Interviewer: A tyrosine sits near the middle of the target site we are discussing, and several binder residues crowd around it. The target is the photosystem I assembly protein Ycf3 from Prosthecochloris, possibly only one domain of it, and the binder is an 83-residue miniprotein.
Target sequence: MSKICRLLILLLALHQLPLHASSGDARQHLASAYDLHRQGKTREAITRYTQAIAEHTGCIEAYQMRGAASHKLGQFSKAIADYSKVIELGDKYFKAAGHFNRGTAYFDKGEYNRAIEDFTEAISLDKKMTSAYMHRAIARSRAGDKSGMLEDLEEASSRGDLEARALLQGNVR
Starting binder: MKKLSKETIEKISELVEVYMYKWRVEGESLDKVIDEAGDILVEEIGIPPEDAVLLEIRIETFFNAYTNYPLPKEKFKEILENS

Computed backbone of the complex, before any changes:
């Protein structure tokens, strides 16, 4: 086959490629990224999550997991940006999870009032999200709101959170 | 990911309940329970490996957000049905 024929075949293939990657390609990168992430290869995982997103910009799972990977590395502003995409793109369940996770990133960044706002929104979207009550209690403690902290500890304890129960009983210093 | 049948959603729901118990009651690590649940999704339930990662991430997210009593089985069914 002549070089001209190979070039024409390549150009026709490039012309027929979708303007964006198929969801199948994004899932392969997501699966590889998640495997790397579980092995503790967090920076490599971020690269592969980024490839998954480039191939499917609506890949909520990739934003959530890249946010978690960035968060683990202390890159809180990058985590917040990715969790904000989860909030933007997600259904009610993913919006609640996105708010919860962004709240934890704001908390670790030291922005306790913004963390409280995000935990509050997660609870508003899903009152059964027990981790959000516990995390809001801790954020309220750091923000100097003791009565709000105690209310949230009581709610978390009533929903089965053992740490909240211990804190209310004075068993943890 | 293909829309899951009612039978498959029920199987995944039961899997989630079993592995939530292993995590919260038996004290197995989250990483271990997610890996084992993922193996069951592929090997026993027959979820294609590329789709299994989507479910594993949803399960991990669910476990982080719903760590308490009562068991979360019906909530996770609702999540799958509305995906």
């Amino acid at each position: 086959m002549s070089k001209i024929c190979r070039l024409l075949i390549l150009l026709l293939a490039l012309h027929q490629l979708p303007l964006h990657a198929s969801s199948g390609d994004a899932r392969q990168h997501l699966a590889s990224a998640y495997d790397l992430h579980r092995q503790g290869k967090t920076r490599e995982a971020i690269t592969r999550y980024t490839q998954a997103i480039a191939e499917h910009t609506g890949c909520i799972e990739a934003y959530q997991m890249r946010g978690a990977a960035s968060h683990k590395l202390g890159q809180f502003s990058k985590a917040i940006a990715d969790y904000s995409k989860v909030i933007e793109l997600g259904d009610k369940y993913f919006k609640a999870a996105g708010h919860f996770n962004r709240g934890t990133a704001y908390f670790d960044k030291g922005e306790y009032n913004r963390a409280i706002e995000d935990f509050t929104e997660a609870i508003s979207l899903d009152k059964k999200m027990t981790s959000a009550y516990m995390h809001r209690a801790i954020a309220r403690s750091r923000a100097g709101d003791k009565s709000g902290m105690l209310e949230d500890l009581e709610e978390a304890s009533s929903r089965g959170d053992l740490e909240a129960r211990a804190l209310l009983q004075g068993n943890v210093r | 990911m293909k829309k899951l049948s009612k039978e498959t959603i029920e199987k995944i729901s039961e899997l989630v309940e079993v592995y939530m118990y292993k995590w919260r009651v038996e004290g197995e690590s989250l990483d271990k329970v997610i890996d084992e649940a993922g193996d069951i999704l592929v090997e026993e339930i027959g979820i294609p490996p590329e789709d299994a990662v989507l479910l594993e991430i949803r399960i991990e997210t669910f476990f982080n957000a719903y760590t308490n009593y009562p068991l979360p089985k019906e909530k996770f069914k609702e999540i799958l049905e509305n995906s």
What surrounds that tyrosine?

Designer: It is the target's Y34, and in the starting model the binder's V53, E56 and I57 pack on it while E60 hydrogen-bonds to it. All four sit on helix 3, which also places D51 in a salt bridge with the target's R27, R58 in one with E61, and the backbones of R58 and F62 in hydrogen bonds to Y93. From helix 2, D31 and D35 pair with the target's R38. In the loop after helix 3, Y66 packs on D126 and M129. Everything here is computed: a structure prediction model's view of the interface decides each outcome, and no assay has tested any of it.

Interviewer: Step 1 combines D31E on helix 2 with N68H in the loop. How do they alter the way the binder recognises the target?

Designer: D31 holds R38 through a salt bridge and a backbone hydrogen bond; N68 has no steady contact. Predicted recognition is essentially unchanged, so the starting design remains the template. The pose shifts, E31 has no steady partner, and H68 only grazes T130 and R159. Glutamate keeps the negative charge near R38, which may be why so little changes.

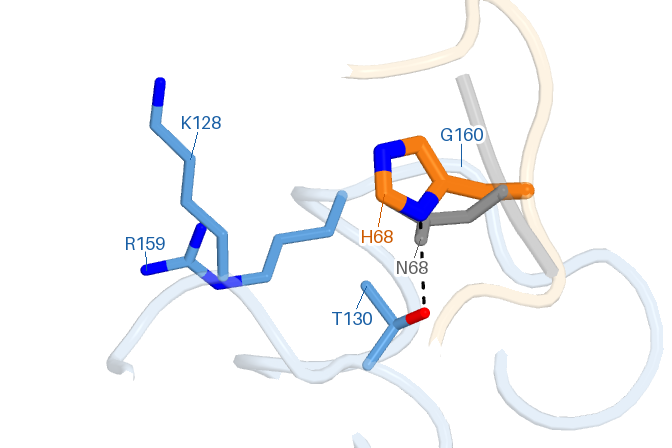
Close-up of N68H near the target's K128, T130, R159 and G160, with the old side chain in gray, the new one in orange and target residues in blue. Dashes in these pictures mark polar contacts in a single prediction; only those that persist from model to model count as bonds in the text.

Interviewer: Say we engineered Y66R and N68Y into the loop for step 2. Gain, loss, or no real change in binding?

Designer: Y66 packs on the target's D126 and M129, while N68 touches nothing steadily. The prediction is a loss, and the template stays. Neither new side chain is placed with confidence, so contacts can't explain the result. Arginine's charge might seem to suit D126, but that alone doesn't rescue the pair.

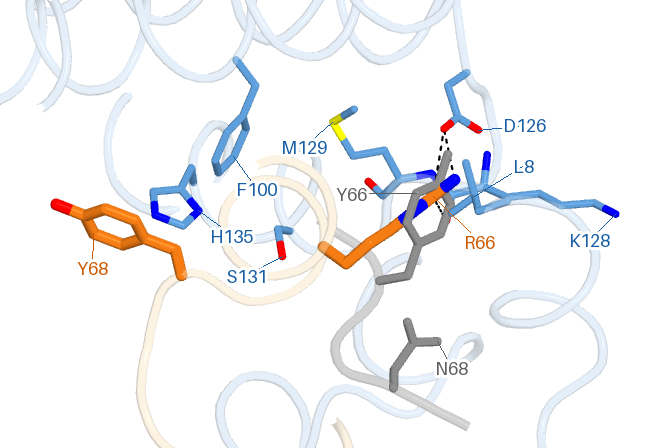
Close-up of Y66R and N68Y, with the target's L8, F100, D126, K128, M129, S131 and H135.

Interviewer: Step 3 stays in the loop with T67S and P70K. Does the binder bind the target better with them?

Designer: Neither T67 nor P70 has a steady target contact. The prediction says yes, far better, and this design becomes the template. The pose shifts: S67 hydrogen-bonds to the target's S131 through both backbone and side chain, A65 adds a backbone bond to S131, and N68 now bonds to D161. K70 still touches nothing steadily. The likely reason is this new polar network as a whole, though the two substitutions can't be separated.

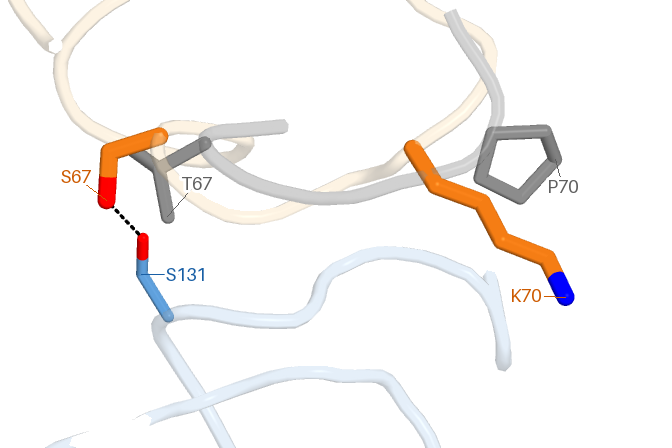
Close-up of T67S and P70K, with the target's S131.

Interviewer: Should I expect L30F on helix 2, together with N68A, to boost binding in step 4?

Designer: In the new template, L30's backbone hydrogen-bonds to R38, and N68 bonds to and packs on D161. No, the prediction is a decline, and the template is kept. F30 only brushes R38, and A68 packs on T130 instead. Alanine's side chain can't hydrogen-bond, so losing the D161 contact probably hurts, but L30F may share the blame.

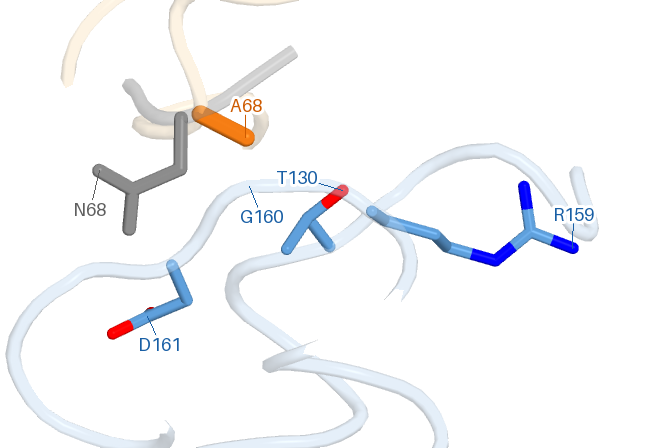
Close-up of N68A, with the target's T130, R159, G160 and D161.

Interviewer: Step 5 changes two acids, D35K on helix 2 and E50R at the start of helix 3. Do they cost us anything in binding to the target?

Designer: D35 forms a salt bridge with R38, and E50 packs on R27. Yes, binding is predicted to weaken, and the template stands. K35 still lies against R38, while R50 hardly reaches R27. Both substitutions put positive charge beside a positive target residue, so repulsion is the likely cause.

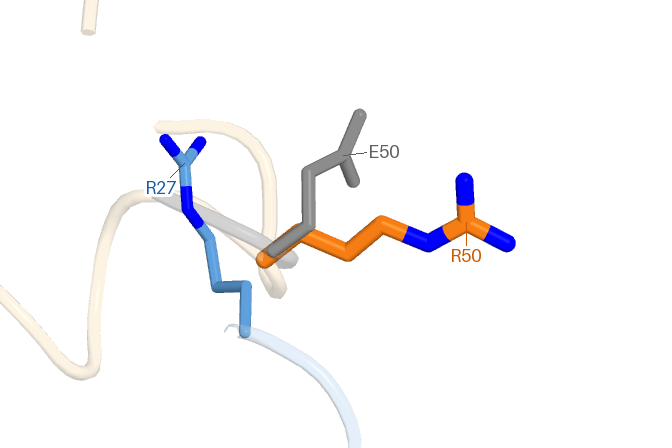
Close-up of E50R, with the target's R27.

Interviewer: For step 6, I34M on helix 2 and S83M at the chain's end: should this variant be considered a downgrade from the template?

Designer: I34 packs on Y34 and R38, and S83 just grazes D91. No, it is a predicted upgrade, and it becomes the template. The contacts don't say why. M34 touches Y34 and R38 only lightly, M83 has no steady contact, and R58's salt bridge with E61 disappears, as do the loop bonds from A65 to S131 and from Y69 to T130.

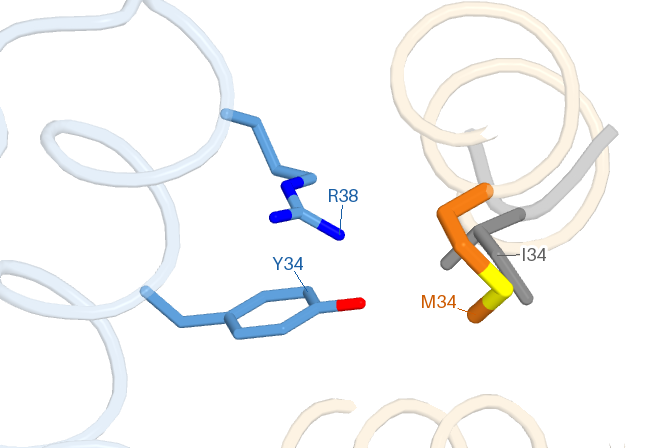
Close-up of I34M, with the target's Y34 and R38.

Interviewer: Step 7 brings E50Q, V53S and Y66F. How do they alter recognition?

Designer: E50 barely meets R27. V53 packs on L30, A31 and Y34. Y66 packs on Y93, D126, K128 and M129, and hydrogen-bonds to D126. Predicted recognition worsens sharply, so the template is unchanged. None of the three new residues is placed confidently. Phenylalanine lacks the hydroxyl that tyrosine can offer D126, which may contribute, but nothing here isolates it.

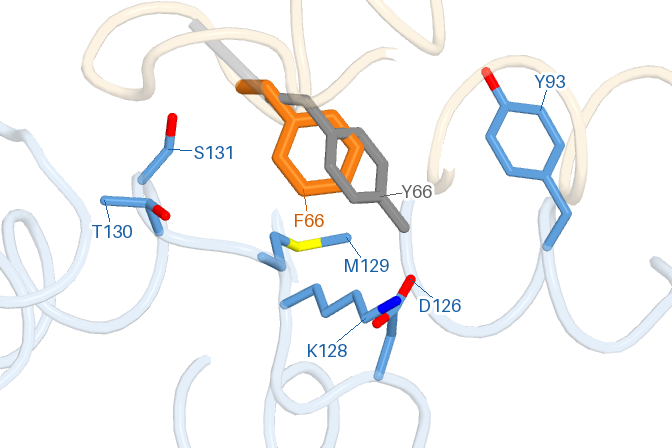
Close-up of Y66F, laid onto the earlier design's pose, with the target's Y93, D126, K128, M129, T130 and S131.

Interviewer: Say we engineered D51Y and V53A on helix 3 for step 8. Gain, loss, or no real change?

Designer: D51 forms the salt bridge with R27, and V53 covers L30, A31 and Y34. A large loss is predicted, and the template holds. Y51 packs on R27 without the charge pairing, and A53 reaches only A31. The pose shifts too: R58 regains its salt bridge with E61, but R58 and F62 lose their backbone bonds to Y93. A lost charge and a smaller greasy side chain plausibly both matter.

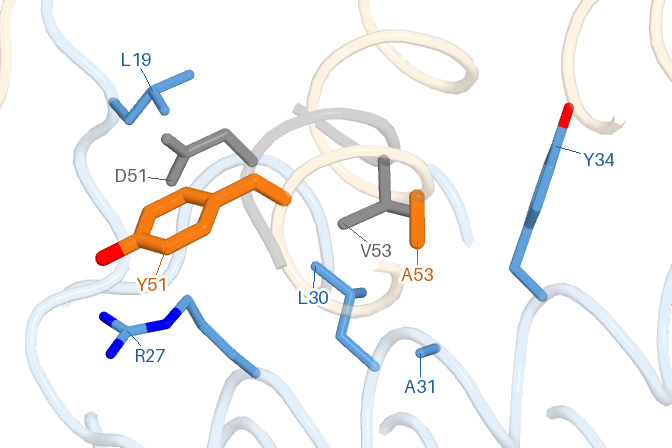
Close-up of V53A and D51Y, with the target's L19, R27, L30, A31 and Y34.

Interviewer: Does the binder bind better with E56G and F62W, step 9?

Designer: E56 packs on Y34. F62 packs on Y93 and bonds to it through its backbone. No, the prediction is far worse, and the template remains. W62 keeps both Y93 contacts, while G56 barely meets Y34. The pose shifts, and contacts from V53 to L30, L54 to R27 and A65 to F100 are lost. Glycine has no side chain to cover Y34, a likely factor, though the tryptophan isn't cleared.

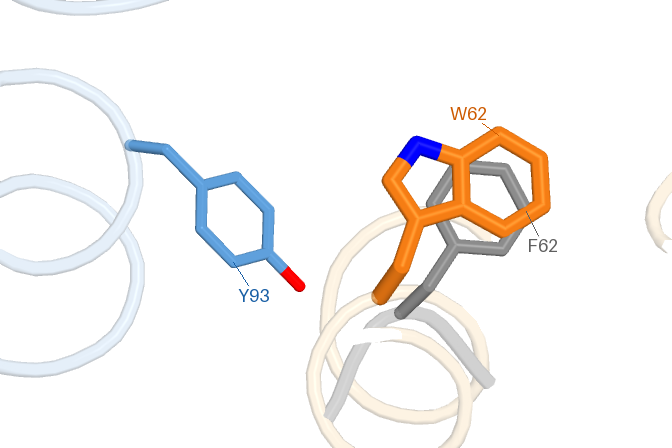
Close-up of F62W, with the target's Y93.

Interviewer: Step 10 tries L30R and F62V. Should I expect a boost?

Designer: L30 has no steady contact in this template, and F62 still has its packing and backbone bond at Y93. No, expect a steep decline; the template is kept. R30 also finds no steady partner. V62 barely touches Y93, and the shifted pose loses R58's backbone bond to Y93 as well. Valine is smaller and has no aromatic ring to set against the tyrosine, which probably counts against it.

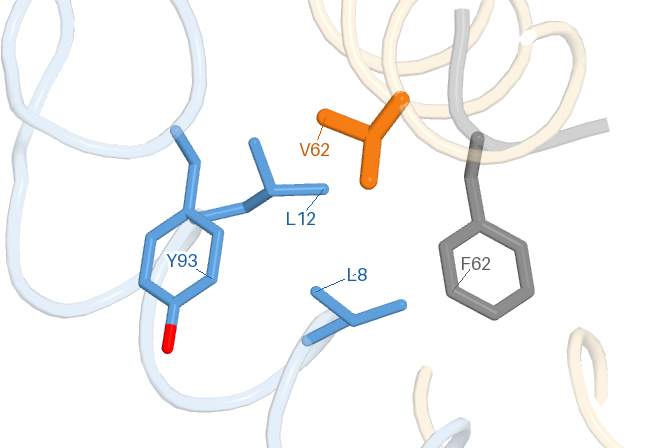
Close-up of F62V, with the target's L8, L12 and Y93.

Interviewer: Do E60A, N64F and I79V cost us anything in step 11?

Designer: E60 hydrogen-bonds to Y34, N64 lightly meets F100 and S131, and I79, on helix 4, packs on Y93. Yes, some binding is predicted to be lost, and the template stays. F64 and V79 keep much the same contacts, but A60 has none. Alanine can't replace glutamate's hydrogen bond, so that is the likeliest weakness.

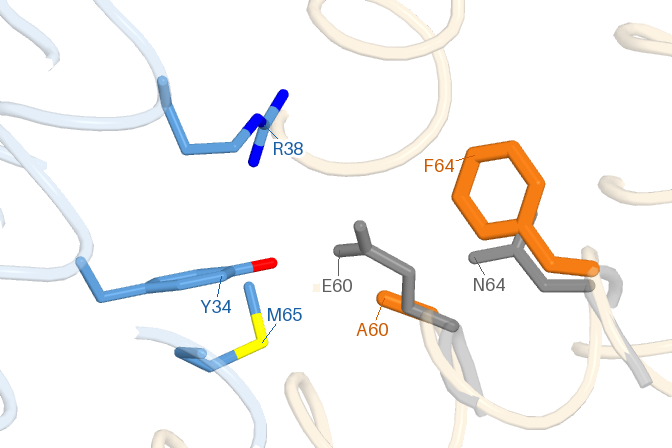
Close-up of N64F and E60A, with the target's Y34, R38 and M65.

Interviewer: Step 12 is D31H with E56K. Is this variant a downgrade from the template?

Designer: D31 sits lightly against R38, and E56 packs on Y34. Yes, it is a severe predicted downgrade, so the template is retained. H31 packs on R38 and K56 still packs on Y34, yet the pose shifts and R58's backbone bond to Y93 is lost, along with K75's salt bridge to D126. Removing D31's negative charge beside R38 may be part of it.

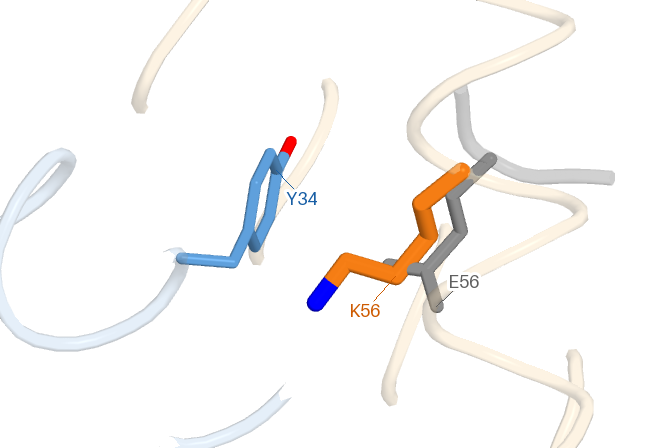
Close-up of E56K, with the target's Y34.

Interviewer: How do D31M, E56L and I57Y alter recognition in step 13?

Designer: D31 and E56 have the contacts just described, and I57 packs on L30, Y34, E61 and M65. Predicted recognition worsens greatly, and the template is unchanged. No new residue has a trustworthy position. Tyrosine may be too bulky for the space isoleucine fills, but three substitutions arrive together.

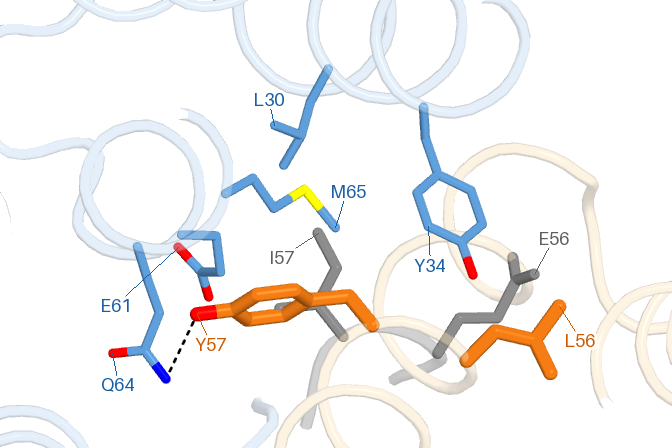
Close-up of I57Y and E56L, with the target's L30, Y34, E61, Q64 and M65.

Interviewer: Say we engineered R58E on helix 3 and L71I in the loop, step 14. Gain or loss?

Designer: R58 packs on Y93 and F94 and bonds to Y93 through its backbone; L71 has no steady contact. A large loss is predicted, and the template holds. I71 remains without a partner. E58 still packs on F94 but loses Y93, and its negative charge now lies close to the target's E61. Repulsion there is the probable cause.

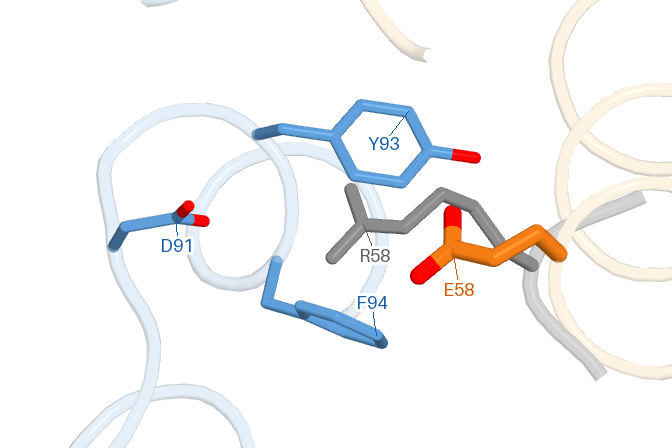
Close-up of R58E, with the target's D91, Y93 and F94.

Interviewer: Step 15 has E10D on helix 1, E56S on helix 3 and S67P in the loop. Does the binder bind better?

Designer: E10 touches nothing steadily, E56 packs on Y34, and S67 hydrogen-bonds to S131. Yes, better, by prediction, and this becomes the template. D10 remains without a contact, S56 still packs on Y34, and P67 merely skims S131. T61 now packs on Y93 and F94, which may offset the lost serine bonds, though the contacts don't settle which substitution helps.

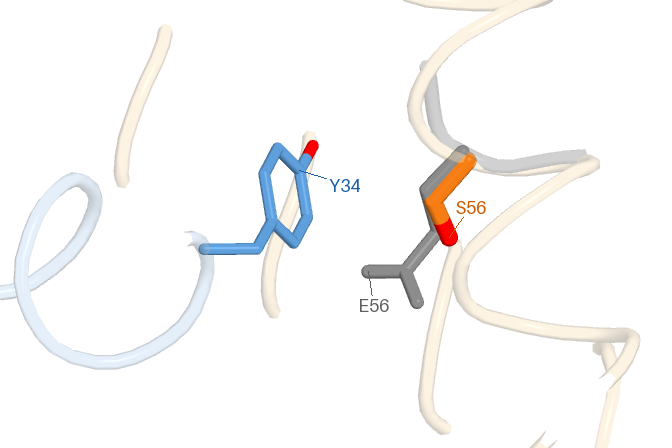
Close-up of E56S, with the target's Y34.

Interviewer: Where does that leave the overall best?

Designer: It is the step 15 design, predicted to be far better than the start. It carries E10D, I34M, E56S, T67P, P70K and S83M.
Final binder: MKKLSKETIDKISELVEVYMYKWRVEGESLDKVMDEAGDILVEEIGIPPEDAVLLSIRIETFFNAYPNYKLPKEKFKEILENM

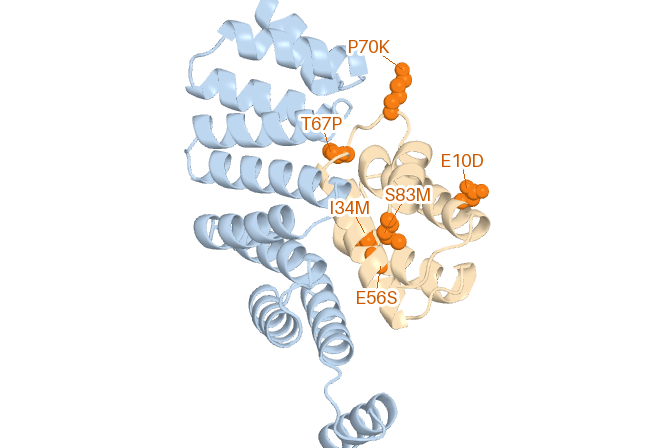
The whole final complex, with the target in pale blue, the binder in pale orange and the side chains that differ from the start shown as orange spheres.

Interviewer: So what does this target want from a binder?

Designer: The predictions favor a helix 3 that presents several kinds of side chain. Near R27 and R38 they favor acids: D51, D31, D35 and E60, with positive replacements at 35 and 50 best avoided. Against L30, A31 and Y34 they favor the aliphatic V53 and I57. Position 56 accepts a small serine on Y34, whereas glycine, lysine and leucine appear only in variants that fare far worse.

Around Y93 they favor F62, with R58 beside it; an acid at 58 looks unwise near E61 and D91. Y66 suits the D126 and M129 patch better than the arginine or phenylalanine variants do. Position 67 is more forgiving, since serine and then proline both arrive in improved designs. Most of these substitutions came in company, so each lesson is a lead to test alone, not a rule.